Tuning a nanobody against S-adenosylmethionine tRNA ribosyltransferase

The target is S-adenosylmethionine tRNA ribosyltransferase from Xanthomonadales, possibly just one domain of it. The site is mostly helices and loops, with a small contribution from a strand.

Target sequence: MSARTRECLLALLRDNRDAGICPSEAARELAGQLGTEWRDLMRPVRLVAAELAREGRLEIRQDGKRVDILDARGPLRLHYRGW

Starting nanobody: QVQLQESGGGLVQAGGSLRLSCAASGRTFSELVLGWYRQAPGKERELVATILPRGRTIYADSVRGRFTIARDNAKNTVYLQMNSLNPEDTAVYYCNADEMLLDDDYWLTYWGQGTQVTVSS

Backbone model:
Amino acid sequence: MSARTRECLLALLRDNRDAGICPSEAARELAGQLGTEWRDLMRPVRLVAAELAREGRLEIRQDGKRVDILDARGPLRLHYRGW
Amino acid sequence: QVQLQESGGGLVQAGGSLRLSCAASGRTFSELVLGWYRQAPGKERELVATILPRGRTIYADSVRGRFTIARDNAKNTVYLQMNSLNPEDTAVYYCNADEMLLDDDYWLTYWGQGTQVTVSS
Repeated sequence: MSARTRECLLALLRDNRDAGICPSEAARELAGQLGTEWRDLMRPVRLVAAELAREGRLEIRQDGKRVDILDARGPLRLHYRGW
Repeated sequence: QVQLQESGGGLVQAGGSLRLSCAASGRTFSELVLGWYRQAPGKERELVATILPRGRTIYADSVRGRFTIARDNAKNTVYLQMNSLNPEDTAVYYCNADEMLLDDDYWLTYWGQGTQVTVSS
């Protein structure tokens, strides 16, 4: 599960470099692959996004500005930081 | 607050095509996540396709390459073009809209009443 979630997230981030994605977009994409309810995938997606951010593989933004996930309230965008 | 009405269902031969339409009423159509789900007898409702406000599309693997979802914000309408239909596509198809109220944790979900699609062999 987490390896598949990680692969899905990285692929979406690479394909959406300009606008980024919100976490629900990843959950919805993964739900389409697995045939499950996207809301049930939100927690796994958020956990993997946090891991990728710690690894420097993605950046979390709010209103176009980089934020720490602990400081953010409201809609978030996840942006690719490939290395 | 958002009302959805499907049309375009019916009986079609295997290999055929059908186009579903869903008209939405409401002030926030362009910001909605729109989609189609289906439910065959004895099965749970499953995702068919989703289209995001910015136009990105998501498909269930079972329909990828055969079905196309599109939105027309000027007409408050979402469409599902279904090609290469087979009997396993037989189901009631439901139009769906999700409205983000605050963030990714707070959504309202709206459903149409459904339209029957029957694919004969």

All structures and binding outcomes here are computed predictions, not measurements. Numbering runs sequentially along each chain rather than following an antibody scheme. Mutations are always in the nanobody, and each trial is built on and compared with the current lead, initially the starting design.

Trial 1 is p.Leu52Ile/p.Asp104Asn, and predicted binding is weaker. In the current lead, CDR2 Leu52 rests against target Glu25, while CDR3 Asp104 hydrogen-bonds to target Ser24 and its backbone. The variant has no reliable pose, so its contacts cannot explain the drop.

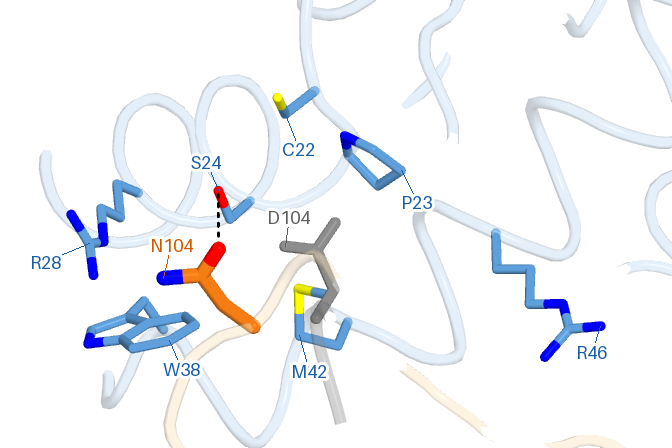
Close-up of p.Asp104Asn, with the old side chain gray, the new one orange and target residues, including Cys22, Ser24 and Met42, blue. Throughout, dashed lines are the polar contacts of just the one model drawn; the text counts only contacts that most of the models share.

Trial 2, p.Val33Tyr/p.Leu102Glu, gives stronger predicted binding and becomes the current lead. CDR1 position 33 lies against target Arg28 before and after, and CDR3 position 102 still only grazes target Gly74 and Pro75. An aromatic ring may offer arginine a broader surface than valine does, though the pose shifts and neither mutation is tested alone.

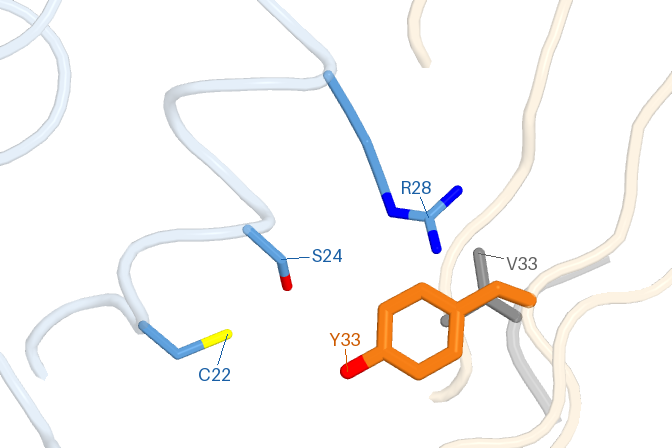
The p.Val33Tyr mutation beside target Cys22, Ser24 and Arg28.

With p.Leu52Ile/p.Tyr106Asn in trial 3, predicted binding is much stronger, and both mutations are kept. Ile52 touches target Glu25 as leucine did, and CDR3 position 106 has no stable contact either way. The gains appear elsewhere as the pose adjusts: Arg56 forms a salt bridge with target Glu25, framework Asp61 makes a backbone-to-backbone hydrogen bond with target Gly32, and Met100 meets target Pro75. The benefit probably comes from reseating the nanobody.

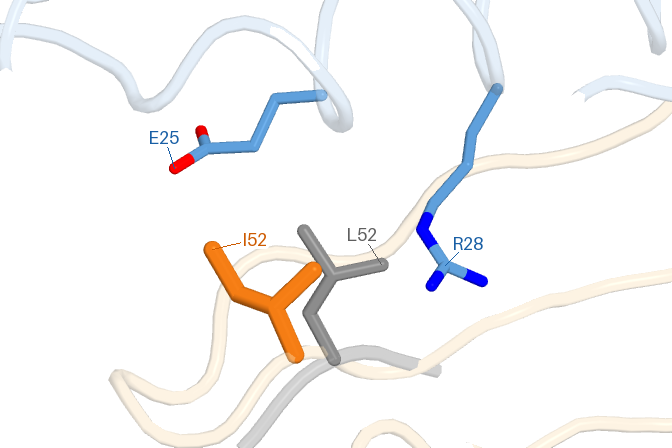
The p.Leu52Ile mutation beside target Glu25 and Arg28.

Trial 4 brings p.Asp104Asn/p.Leu108Ile, and predicted binding strengthens, making this the current lead. Asn104 keeps aspartate's contact with target Pro23 and hydrogen bond to the target Leu76 backbone, and adds packing against target Cys22, Pro75 and Leu76. Arg54 also reaches target Ala19, while CDR3 position 108 loses a faint touch on target Arg39. A neutral amide may suit this largely nonpolar patch better than a charge. Both mutations from trial 1 are now in the current lead, which suggests their value depends on the surrounding sequence and pose.

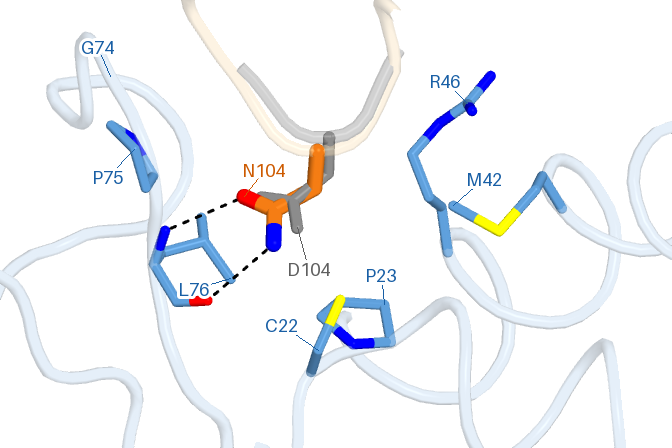
The p.Asp104Asn mutation among target Cys22, Pro23, Pro75 and Leu76.

In trial 5, p.Tyr33Trp/p.Asp105Tyr makes predicted binding much weaker. The variant cannot be placed with confidence. Tyrosine lacks the charge for the salt bridge between CDR3 Asp105 and target Arg46, and tryptophan may be too bulky beside target Arg28. Either could be responsible.

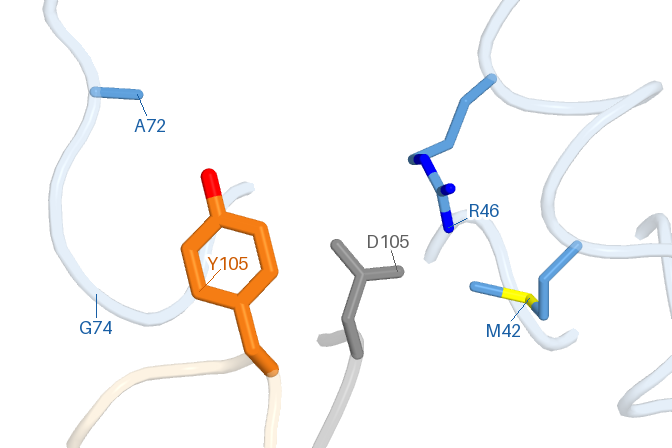
The p.Asp105Tyr mutation overlaid on the earlier pose, near target Met42 and Arg46.

Trial 6 is p.Arg56Lys/p.Glu102Asp, with far weaker predicted binding. CDR2 Arg56 pairs with both target Glu25 and Glu29, a helical turn apart, whereas lysine holds only the latter. Asp102 settles against target Gly74 and Pro75, and other packing appears, but the shifted pose separates Ile52 from target Glu25 and framework Arg64 from target Glu29. Arginine's broad guanidinium group is plausibly better at spanning two carboxylates.

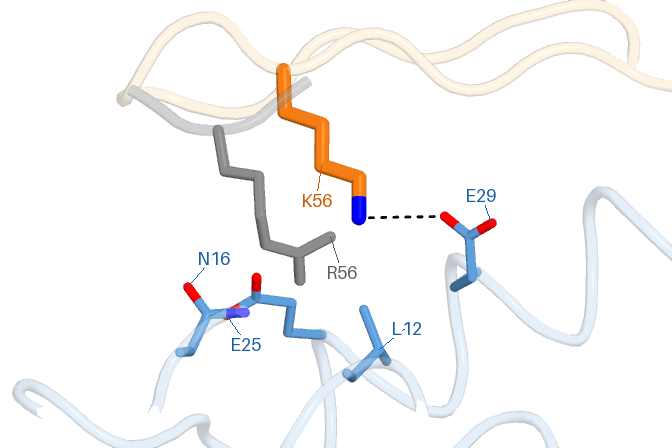
The p.Arg56Lys mutation beside target Glu25 and Glu29.

Trial 7 applies p.Tyr33Val/p.Asn104Asp, and predicted binding falls sharply. Valine still meets target Arg28. Asp104 gives up target Pro75 and Leu76 for hydrogen bonds to target Ser24 and packing against target Met42. Leaving that loop may be costly, but so may losing the ring at position 33.

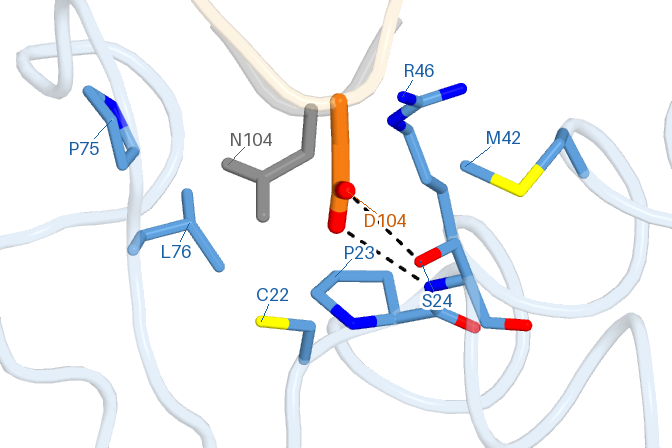
The p.Asn104Asp mutation with target Ser24, Met42, Pro75 and Leu76.

For p.Tyr33Val/p.Ile52Leu in trial 8, predicted binding is much weaker. The two positions keep their partners, target Arg28 and Glu25. However, Arg56 no longer packs against target Glu25, and the framework links to target Gly32 and Glu29 disappear. Side-chain shape here seems to influence how the rest of the nanobody sits.

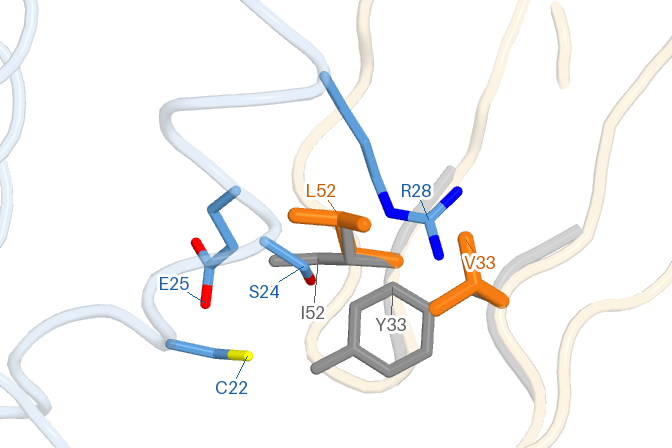
The p.Tyr33Val/p.Ile52Leu pair near target Glu25 and Arg28.

Trial 9, p.Tyr59Trp/p.Met100Phe, weakens predicted binding greatly. CDR2 position 59 only brushes target Gly32 either way, and CDR3 Phe100 lies on target Pro75 as methionine did. Glu102 gains contact with that proline, but Asp103 leaves target Gly74, and Asn104 loses target Pro23 and its hydrogen bond to target Leu76. The rigid phenyl ring may displace this stretch of CDR3.

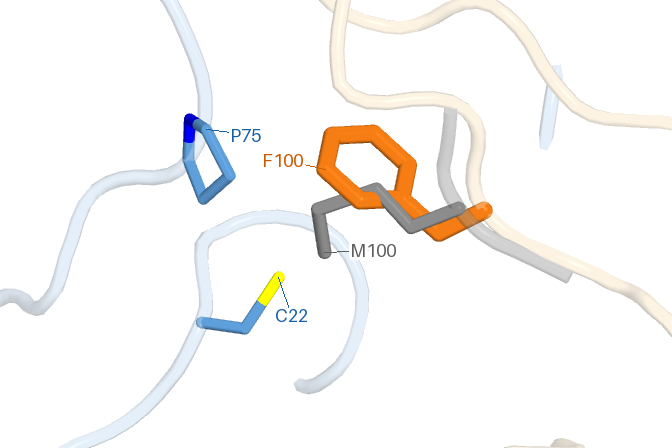
The p.Met100Phe mutation beside target Cys22 and Pro75.

Trial 10 combines p.Ile58Arg/p.Trp107Thr, and predicted binding is far weaker. No dependable pose emerges. In the current lead, CDR2 Ile58 lies across target Arg28 and Glu29, and CDR3 Trp107 covers target Cys22, Ser24 and Trp38. Threonine probably cannot fill that space, and the new arginine could be repelled by target Arg28.

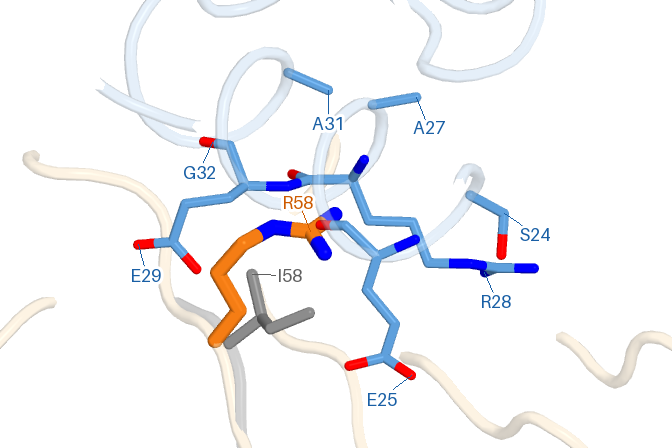
The p.Ile58Arg mutation overlaid on the earlier pose, near target Arg28 and Glu29.

With p.Asp98Asn/p.Asp105Glu, trial 11 shows much weaker predicted binding. The variant's placement is uncertain. CDR3 Asp98 normally bridges target Arg28 and Arg39 and hydrogen-bonds to target Trp38, so neutralizing it would remove those charge pairs. Glu105 keeps its charge, but its extra length might fit target Arg46 less well.

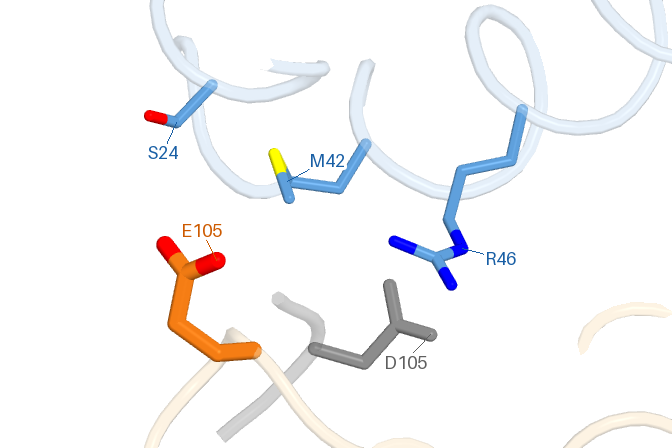
The p.Asp105Glu mutation near target Ser24, Met42 and Arg46.

In trial 12, p.Tyr33Lys/p.Thr109Val leaves predicted binding far weaker. The nanobody docks differently: position 33 trades target Arg28 for a salt bridge with target Asp63, and CDR3 position 109 trades its hydrogen bond to target Arg39 for packing against target Cys22 and Glu25. Charge repulsion at position 33 and the missing threonine hydroxyl could each disfavor the earlier arrangement.

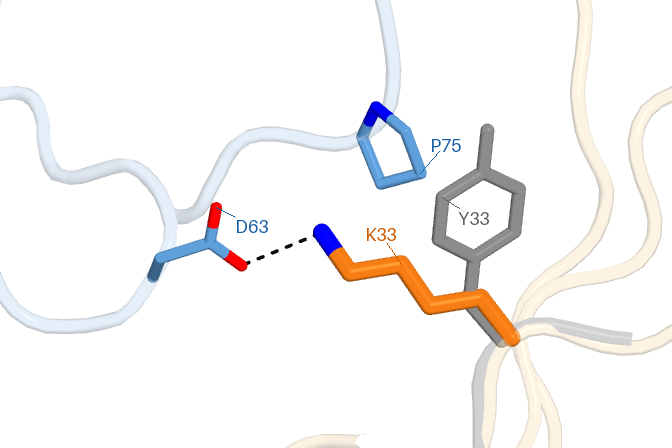
The p.Tyr33Lys mutation near target Asp63 and Pro75, with the old binder overlaid on the new pose.

Trial 13 is p.Tyr33Phe/p.Thr109Arg, and predicted binding is essentially unchanged, so the current lead stays. Phenylalanine keeps the contact with target Arg28, suggesting that tyrosine's hydroxyl is dispensable. Arg109 gains a salt bridge to target Glu37 but sits against the like-charged target Arg39, which loses its pairing with nanobody Asp98. These effects may cancel.

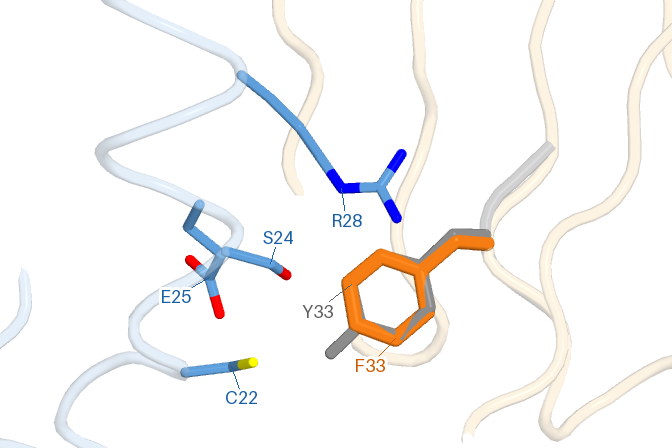
The p.Tyr33Phe mutation beside target Ser24, Glu25 and Arg28.

Trial 14, p.Tyr33Asp/p.Ile58His, yields much weaker predicted binding. There is no trustworthy pose to inspect. Both original side chains lie against target Arg28, so one reading is that an opposite charge cannot replace the packing around this arginine, though histidine could account for the loss itself.

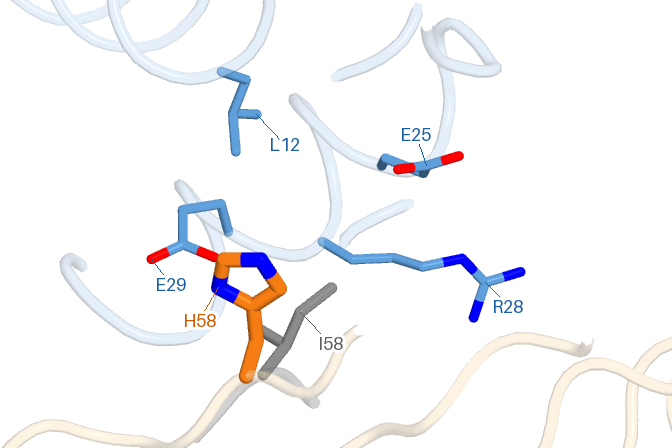
The p.Ile58His mutation overlaid on the earlier pose, near target Arg28 and Glu29.

After p.Asp98Glu/p.Asp103Gly in trial 15, predicted binding drops steeply. Glu98 retains the bonds to target Arg28, Arg39 and Trp38, while Gly103 only skims target Gly74, where aspartate packed. The contacts do not explain so large a loss, although glycine may loosen CDR3.

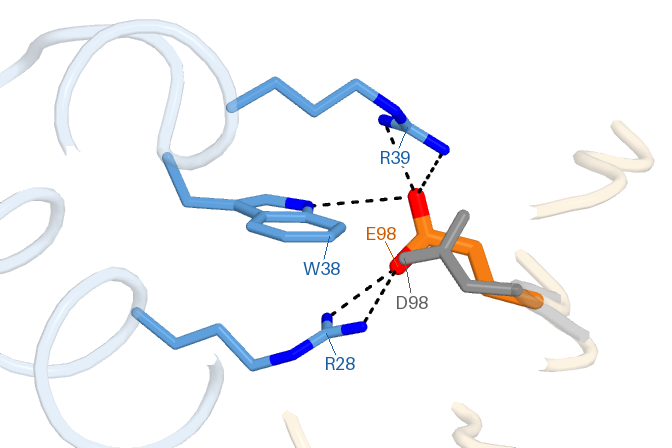
The p.Asp98Glu mutation among target Arg28, Trp38 and Arg39.

Trial 16 is p.Arg54Ile/p.Asn104Lys, and predicted binding is much weaker. CDR2 position 54 sheds a like-charge approach to target Arg77, but moves from target Ala19 to target Asp40 as the pose shifts. Lys104 finds no lasting partner, and Ile58 and Arg64 both lose target Glu29. A long, positive side chain probably fits poorly where asparagine met the target Leu76 backbone.

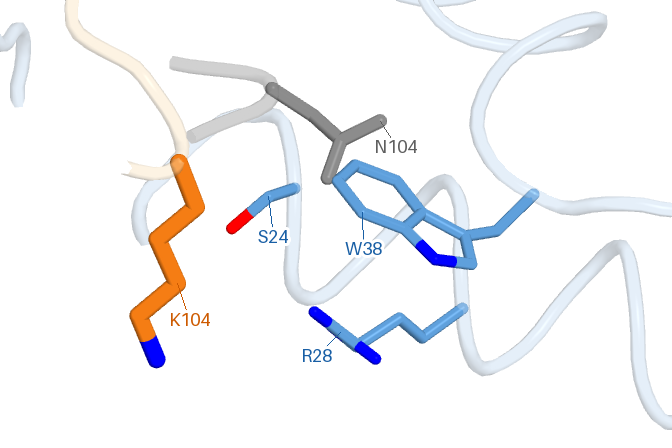
The p.Asn104Lys mutation with target Ser24, Arg28 and Trp38, and the old binder overlaid on the new pose.

The best design overall comes from trial 4 and carries p.Val33Tyr/p.Leu52Ile/p.Leu102Glu/p.Asp104Asn/p.Tyr106Asn/p.Leu108Ile. Its predicted binding is much stronger than the starting design's, and its interface is modelled with confidence.

Final nanobody: QVQLQESGGGLVQAGGSLRLSCAASGRTFSELYLGWYRQAPGKERELVATIIPRGRTIYADSVRGRFTIARDNAKNTVYLQMNSLNPEDTAVYYCNADEMLEDNDNWITYWGQGTQVTVSS

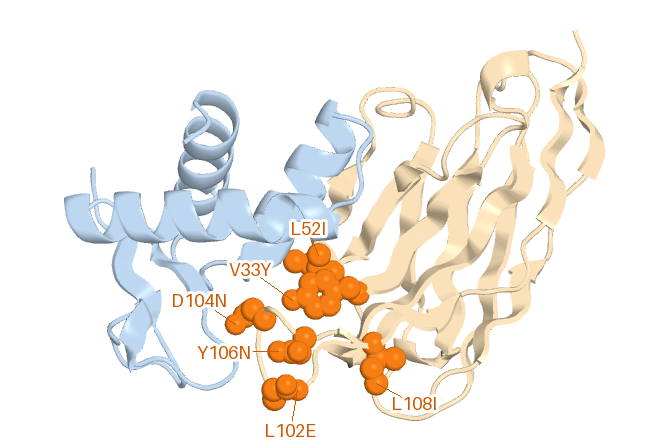
The whole final complex, with the target pale blue, the nanobody pale orange and side chains that differ from the start as orange spheres.

Because mutations come in pairs, preferences at single positions remain inferences. Along the target helix bearing Glu25, Arg28 and Glu29, the predictions favor a nanobody with tyrosine or phenylalanine at 33, isoleucine at 52 and 58, and arginine at 56, supported by framework Asp61 and Arg64. In CDR3 they favor aspartates at 98 and 105 facing the target's arginines, tryptophan at 107 against target Trp38, and Met100, Asp103 and a neutral Asn104 along the target's Gly74 to Leu76 loop.

They disfavor a charge at 33, bulkier residues at 100 or 104, and smaller ones at 103 or 107. Even swaps that preserve charge, such as lysine at 56 or glutamate at 98 or 105, appear only in designs with much weaker predicted binding, so match the shape of a side chain as well as its charge.